# Nanobody design against the HigA family addiction module antidote protein

Target sequence: MLQHAAHPGEVLKDELEELGITPTELARQIDVPANRMSQIIQGKRSITGDTALRLGHWFKTDPQFWMNLQAQFDLVAAQETAGETIQALPTRPTEQGASTQPR

Starting nanobody, numbered sequentially along the chain: EVQLLESGGGEVQPGGSLRLSCAASGFSFELASMSWYRQAPGKQREWVSTIGLLGRTYYAESVKGRFTISRDNAKNTLYLQMSSLRAEDTAVYYCAKASYHLSRYYTNEANYDYWGQGTLVTVKP

In silico complex, binder last:
């Protein structure tokens, strides 16, 4: 079933708008370059472990949340791009006996 | 498979309280915005409340101050605590899962890809 996934930057952008805090001010507070923050919010840059830890600290949330958002986005994007092709590939063989051996 | 199972509906007197629950499974509950909708007899389904991924809550004006939405991500459960209930609150209440994060379009039904069967709340005259 097709699933829509928001980039983690979209989630971050919307939360900052609700809080009335600019992306530039957040970047300053978590000590990251403003360009990195801008690229994340525009969906051009993935959230890495370092960024997830900084966001988790600032938001008082489990940093795993941000990594989970990124992972979900990446999987849905890959499914949309190559999902049918990938499903046609072989899977790991199941265990089999010596079926070519006579009795 | 995504499943949403509402419970907690029933009959109540005006001014009374009820707590609705929605048990969720088959998806990463913590990564989805969740909403309550309701449909009164003969009326269109209407948005009641939304809770976002980071816990921010939104309410229809008609329920603000009387209803509280919450989520327990450890139990994969969405709640609606209803108080000061009125006759116009009588409706079937539905739990709805957004595809993902919603901040401004949470009242648009098209952004919800799975719905529960609903639980009936009746506020007696």
């Amino acid at each position: 079933m097709l699933q829509h996934a928001a980039h983690p930057g979209e989630v971050l952008k919307d939360e900052l708008e609700e809080l009335g805090i600019t992306p530039t001010e957040l970047a300053r507070q978590i000590d990251v370059p403003a360009n990195r923050m801008s690229q994340i919010i525009q969906g051009k840059r993935s959230i890495t472990g370092d960024t997830a830890l900084r966001l988790g600290h600032w938001f008082k949330t489990d940093p795993q949340f941000w990594m989970n958002l990124q992972a979900q986005f990446d999987l849905v994007a890959a499914q949309e791009t190559a999902g049918e092709t990938i499903q046609a590939l072989p899977t790991r063989p199941t265990e089999q006996g010596a079926s070519t051996q006579p009795r | 498979e995504v499943q949403l199972l509402e419970s907690g509906g029933g009959e109540v007197q005006p001014g009374g309280s009820l707590r609705l629950s929605c048990a969720a499974s088959g998806f990463s509950f913590e990564l989805a915005s969740m909403s309550w909708y309701r449909q009164a007899p003969g009326k269109q389904r209407e948005w009641v409340s939304t809770i976002g991924l980071l816990g921010r809550t939104y309410y229809a004006e008609s329920v603000k101050g009387r209803f509280t939405i919450s989520r327990d991500n450890a139990k994969n459960t969405l709640y609606l605590q209803m108080s000061s209930l009125r006759a116009e609150d009588t409706a079937v209440y539905y739990c709805a899962k957004a595809s993902y994060h919603l901040s401004r379009y949470y009242t648009n039904e098209a952004n919800y890809d799975y719905w529960g069967q609903g639980t009936l709340v009746t506020v007696k005259p």

All structures and effects described here were predicted by computer, not measured.

Round 1. Y100K/H101Y changed two CDR3 residues. Binder Tyr100 had rested against target His4, Ala5 and Gln72, while His101 touched target Val11 and hydrogen-bonded to Asp14. Relative to the starting nanobody, the pair was predicted to bind better and became the working design. Tyr101 kept the histidine's contacts and added target Ala6 and Glu10, whereas Lys100 only grazed His4. The larger ring at 101 may have helped, although neither mutation was tested alone.

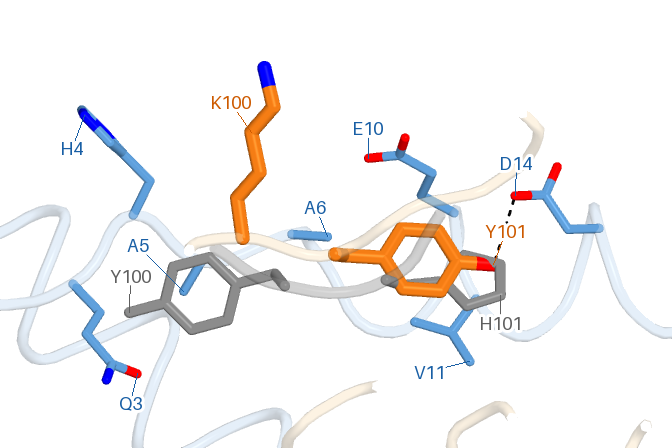
Y100K/H101Y, with old side chains gray, new ones orange and target residues, including His4, Ala6, Glu10 and Asp14, blue. Here and below, any dashes link polar atoms that lie close in one sampled model; the text follows the consensus of the predictions, so the two can differ.

Round 2. G52K/L53I altered CDR2, where Gly52 had no stable contact and Leu53 touched target Val11 and Phe65. With these mutations, predicted affinity rose, and both were kept. Lys52 formed a salt bridge with target Asp14, and Ile53 additionally reached target Leu69. Binder Tyr58 also gained a hydrogen bond to target Glu18. Charge pairing, fuller hydrophobic packing or both could explain the gain.

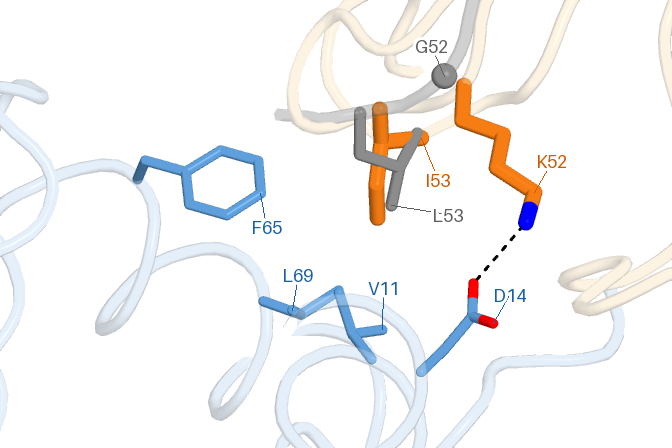
G52K/L53I with target Val11, Asp14, Phe65 and Leu69.

Round 3. I53V/Y101K replaced the isoleucine on target Val11, Phe65 and Leu69 and the tyrosine on target Ala6, Glu10, Val11 and Asp14. The pair was predicted to be highly detrimental to binding and was dropped. Val53 retained only target Phe65, and Lys101 found no steady partner, suggesting that lost packing around target Val11 was costly.

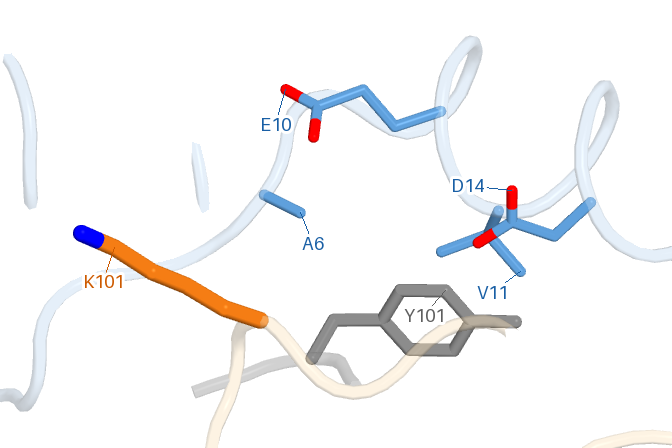
Y101K with target Ala6, Glu10, Val11 and Asp14.

Round 4. L31M/I53A changed CDR1 Leu31, which lay against target Phe65, Asn68, Leu69 and Gln72, and binder Ile53, which shared that hydrophobic patch. The mutations sharply lowered predicted affinity and were discarded. Met31 lost target Gln72, and Ala53 touched only Phe65. New salt bridges from binder Lys52 to target Glu15 and Glu18 apparently could not offset the thinner packing.

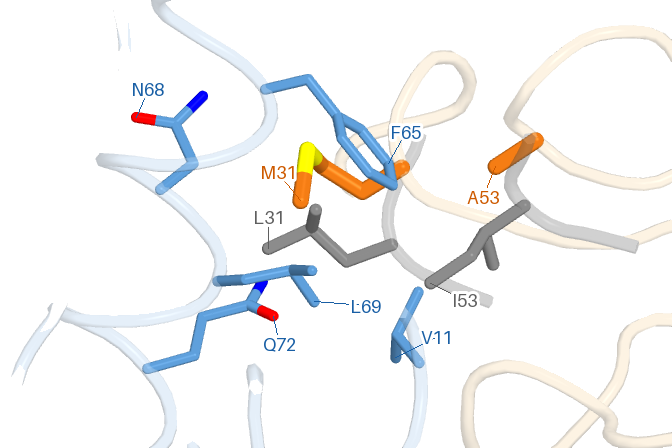
L31M/I53A with target Val11, Phe65, Asn68, Leu69 and Gln72.

Round 5. I53L/K100T restored leucine at the site touching target Val11, Phe65 and Leu69 and replaced the lysine on target His4. The resulting binder was expected to stick less tightly, so the working design stood. Leu53 missed target Leu69, and Thr100 scarcely reached His4. Either loss may have mattered.

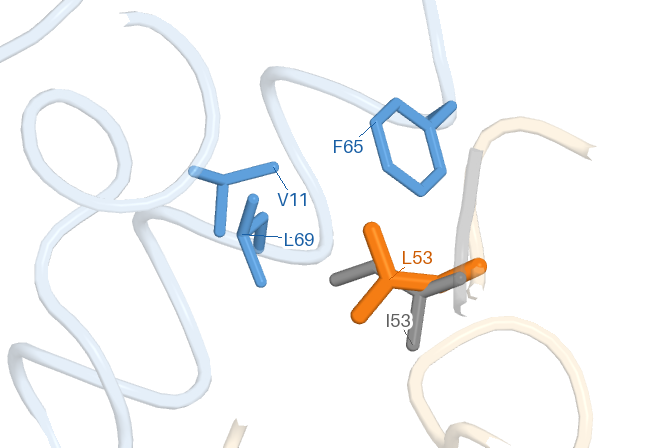
I53L with target Val11, Phe65 and Leu69.

Round 6. R56Y/Y101N replaced CDR2 Arg56, which paired with target Glu15 and touched Glu18, and binder Tyr101, which hydrogen-bonded to target Asp14. Relative to the working design, this variant was predicted to bind far worse and was rejected. It could not be placed reliably on the target, so blaming the removal of a charge and a ring is only an inference.

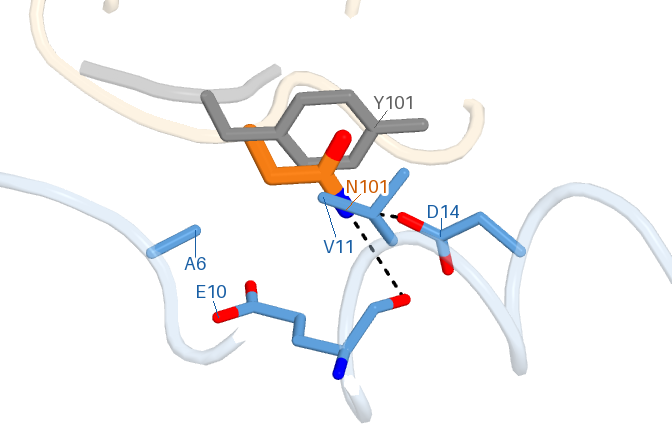
Y101N with target Ala6, Glu10, Val11 and Asp14.

Round 7. S103R changed a CDR3 serine that rested against target Asp14. With arginine introduced, predicted affinity rose substantially, and the mutation joined the working design. Arg103 formed salt bridges with target Asp14 and Glu17, while binder Ser28 gained a backbone hydrogen bond to target Gln3. The long, positive side chain probably suited two acids one helical turn apart.

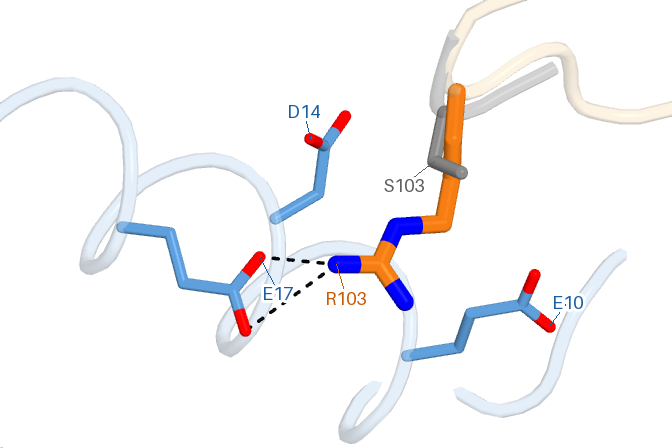
S103R with target Glu10, Asp14 and Glu17.

Round 8. L31I/K100E altered the leucine on target Phe65, Asn68, Leu69 and Gln72 and the lysine on target His4. The pair was computed to be very unfavorable for binding and was dropped. Ile31 lost target Asn68, and Glu100 only brushed Gln3 and His4. Altered branching or added negative charge against an acidic site could have been responsible.

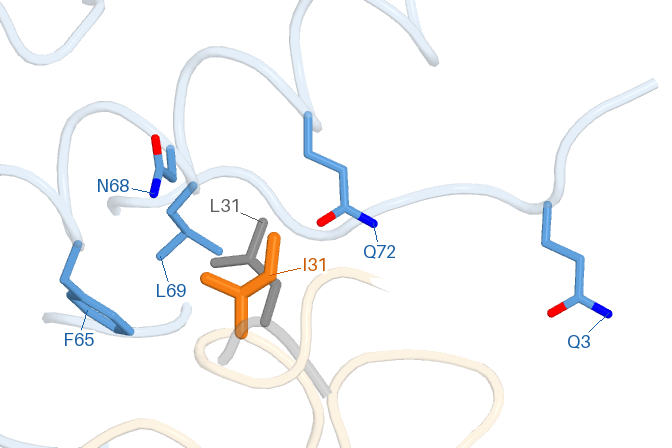
L31I with target Phe65, Asn68, Leu69 and Gln72.

Round 9. K100R/Y101F exchanged the lysine on target His4 and the tyrosine hydrogen-bonded to target Asp14 for close chemical relatives. This greatly lowered predicted affinity, and neither was kept. Phe101 preserved the ring's packing but lacked the hydrogen bond, Arg100 hardly met target His4, and binder Phe27 and Ser28 lost their contacts with target Gln3. The missing hydroxyl was a plausible contributor, though its effect was not isolated.

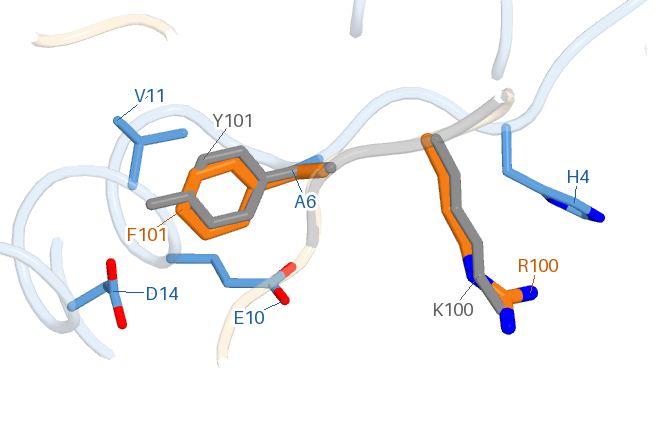
K100R/Y101F with target His4, Ala6, Glu10, Val11 and Asp14.

Round 10. K52Y/R103E replaced both binder residues that formed salt bridges with target Asp14, the arginine also pairing with Glu17. The variant was expected to stick much less tightly and was discarded. Tyr52 merely grazed target Asp14, and Glu103 sat near the similarly charged target Glu10. Lost bridges, repulsion and lost CDR1 contacts probably outweighed a new bridge from binder Arg56 to target Asp14.

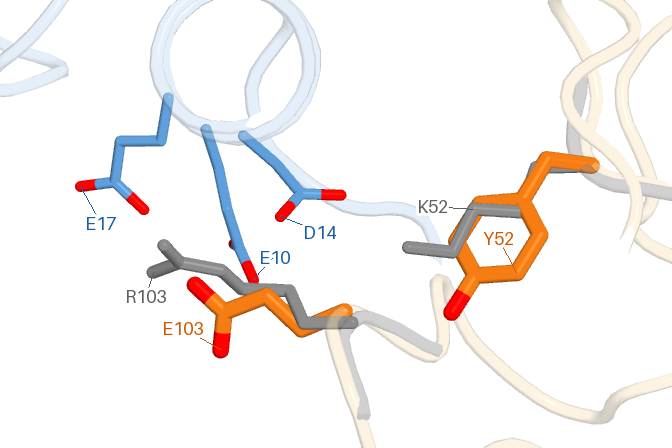
K52Y/R103E with target Glu10, Asp14 and Glu17.

Round 11. L54F/K100R changed CDR2 Leu54, nestled among target Val11, Glu15, Phe65 and Trp66, and the lysine on target His4. Compared with the working design, the pair was predicted to bind far worse and was rejected. Phe54 reached target Phe59 but lost Val11, and Arg100 kept target His4, while CDR1 lost its hold on target Gln3. The ring may have fitted poorly, though the arginine could share the blame.

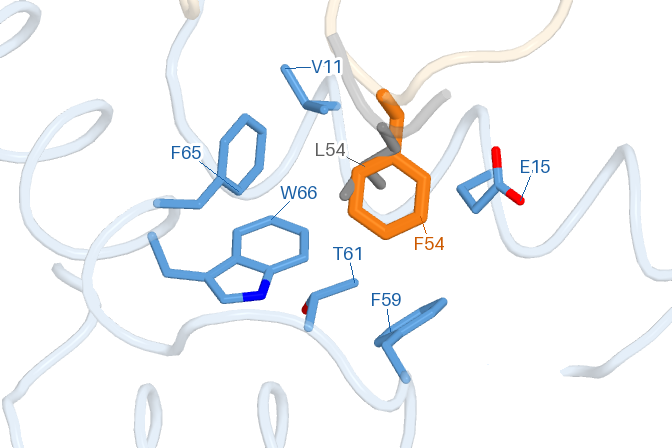
L54F with target Val11, Glu15, Phe59, Phe65 and Trp66.

Round 12. A32L/S99D changed CDR1 Ala32 and CDR3 Ser99, which lightly touched target Gln3 and His4, respectively. With both introduced, modelled affinity fell steeply, and the working design stood. Leu32 had no steady partner, Asp99 still skimmed target His4, and binder Phe27 and Ser28 lost target Gln3. These modest changes did not clearly explain so large a drop.

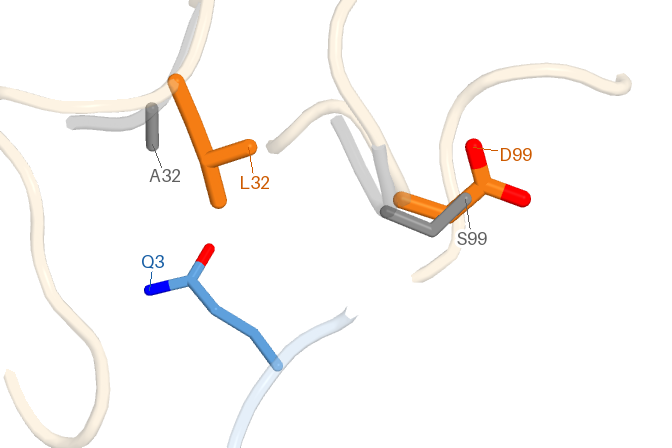
A32L/S99D with target Gln3.

Round 13. K100Y/R103S restored two starting residues, replacing the lysine on target His4 and the arginine bridging target Asp14 and Glu17. The pair was predicted to be strongly detrimental and was dropped. Tyr100 touched target His4 and hydrogen-bonded to Glu10, and binder Arg104 paired with target Glu17, but Ser103 scarcely reached target Asp14. The gains apparently could not replace Arg103's bridges and the CDR1 contacts with target Gln3, which also vanished.

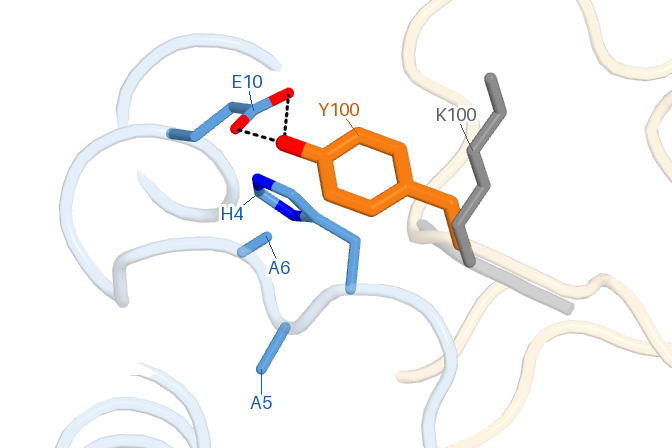
K100Y with target His4, Ala5, Ala6 and Glu10.

Round 14. F27Y/Y101K changed CDR1 Phe27, which leaned on target Gln3, and the tyrosine covering target Ala6, Glu10, Val11 and Asp14. The mutations severely lowered predicted affinity and were discarded. No trustworthy binding arrangement emerged. The result was consistent with a need for tyrosine at 101, but the effect of F27Y remained unknown.

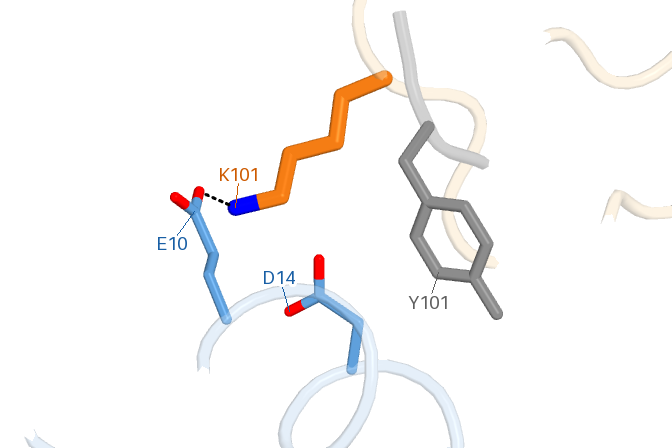
Y101K with target Glu10 and Asp14, the old binder overlaid on the new pose.

Round 15. I53V/Y101F trimmed the isoleucine on target Val11, Phe65 and Leu69 and the tyrosine hydrogen-bonded to target Asp14. The binder was expected to stick far less tightly, so neither mutation was kept. Val53 held only target Phe65, Phe101 packed without the hydrogen bond, and CDR1 lost target Gln3. Both trimmed groups may have been useful despite their small size.

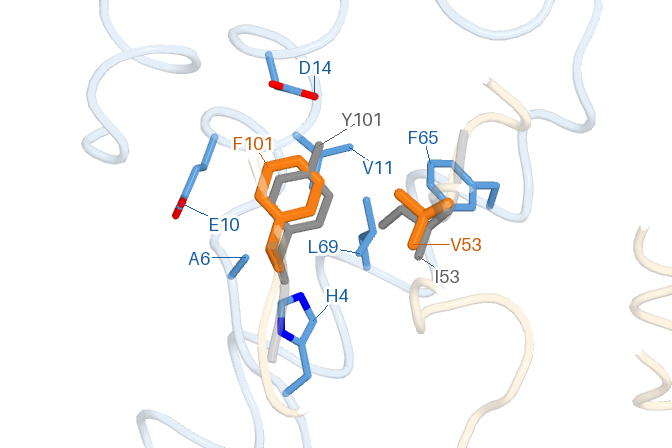
I53V/Y101F with target Val11, Asp14, Phe65 and Leu69.

Round 16. L102V shortened a CDR3 leucine that only brushed target Asp14. Relative to the working design, it was predicted to bind far worse and was rejected. Val102 made no stable contact, and binder Phe27 and Ser28 lost target Gln3. Direct contacts explained little, though the leucine may have supported the loop's shape.

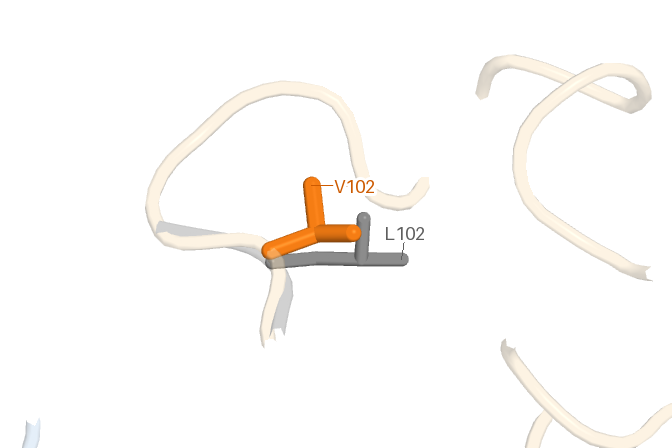
L102V, with no target residue near enough to be drawn.

Round 17. R56K replaced the CDR2 arginine that paired with target Glu15 and touched Glu18. With lysine introduced, predicted affinity fell sharply, and the mutation was dropped. Lys56 formed its salt bridge with target Glu18 instead, and binder Ser28 lost its hydrogen bond to target Gln3. Positive charge alone seemed insufficient, perhaps because pairing with Glu15 needed arginine's longer, broader side chain.

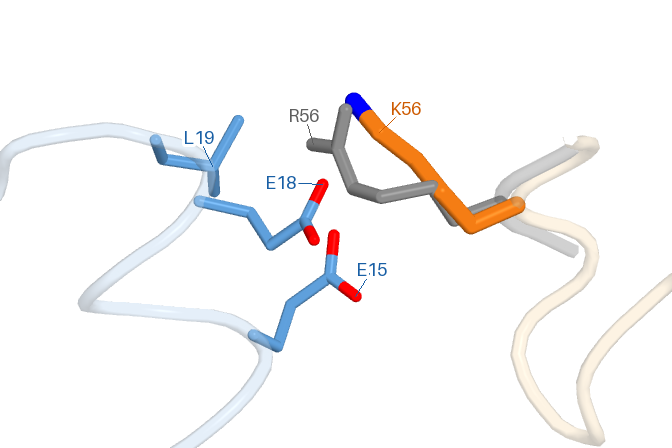
R56K with target Glu15, Glu18 and Leu19.

The best design came from round 7 and carried G52K/L53I/Y100K/H101Y/S103R. It was predicted to bind far better than the starting nanobody, with a confidently modelled interface.

Final sequence: EVQLLESGGGEVQPGGSLRLSCAASGFSFELASMSWYRQAPGKQREWVSTIKILGRTYYAESVKGRFTISRDNAKNTLYLQMSSLRAEDTAVYYCAKASKYLRRYYTNEANYDYWGQGTLVTVKP

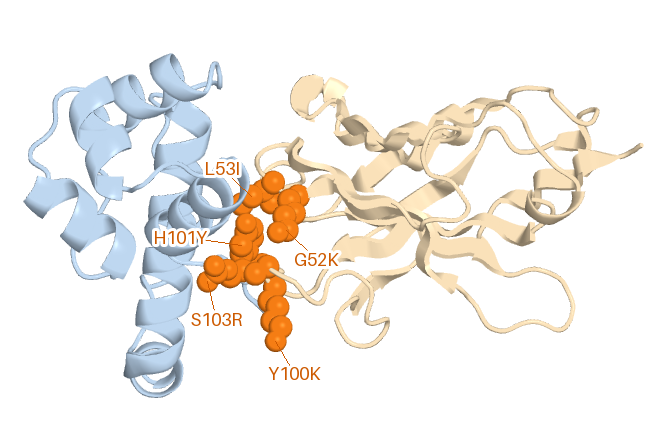
The final complex, with the target pale blue, the binder pale orange and side chains that differ from the start as orange spheres.

The predictions favored positive side chains along the target's acidic helix: binder Lys52 facing Asp14, Arg56 facing Glu15, and Arg103 spanning Asp14 and Glu17. Single mutations supported both arginines. They also favored closely fitting aliphatic residues, binder Leu31, Ile53 and Leu54, over target Val11, Phe65, Trp66 and Leu69. Binder Tyr101 supplied both ring packing and a hydrogen bond to target Asp14, with Lys100 resting on target His4. The preferences at these positions, and at 52, came from paired mutations and were less certain.

The predictions argued against adding acidic residues to CDR3, shrinking or reshaping the binder's hydrophobic cluster, and removing the ring or hydroxyl of Tyr101. Even conservative swaps such as R56K and L102V carried large predicted costs, the latter at a position that hardly touched the target.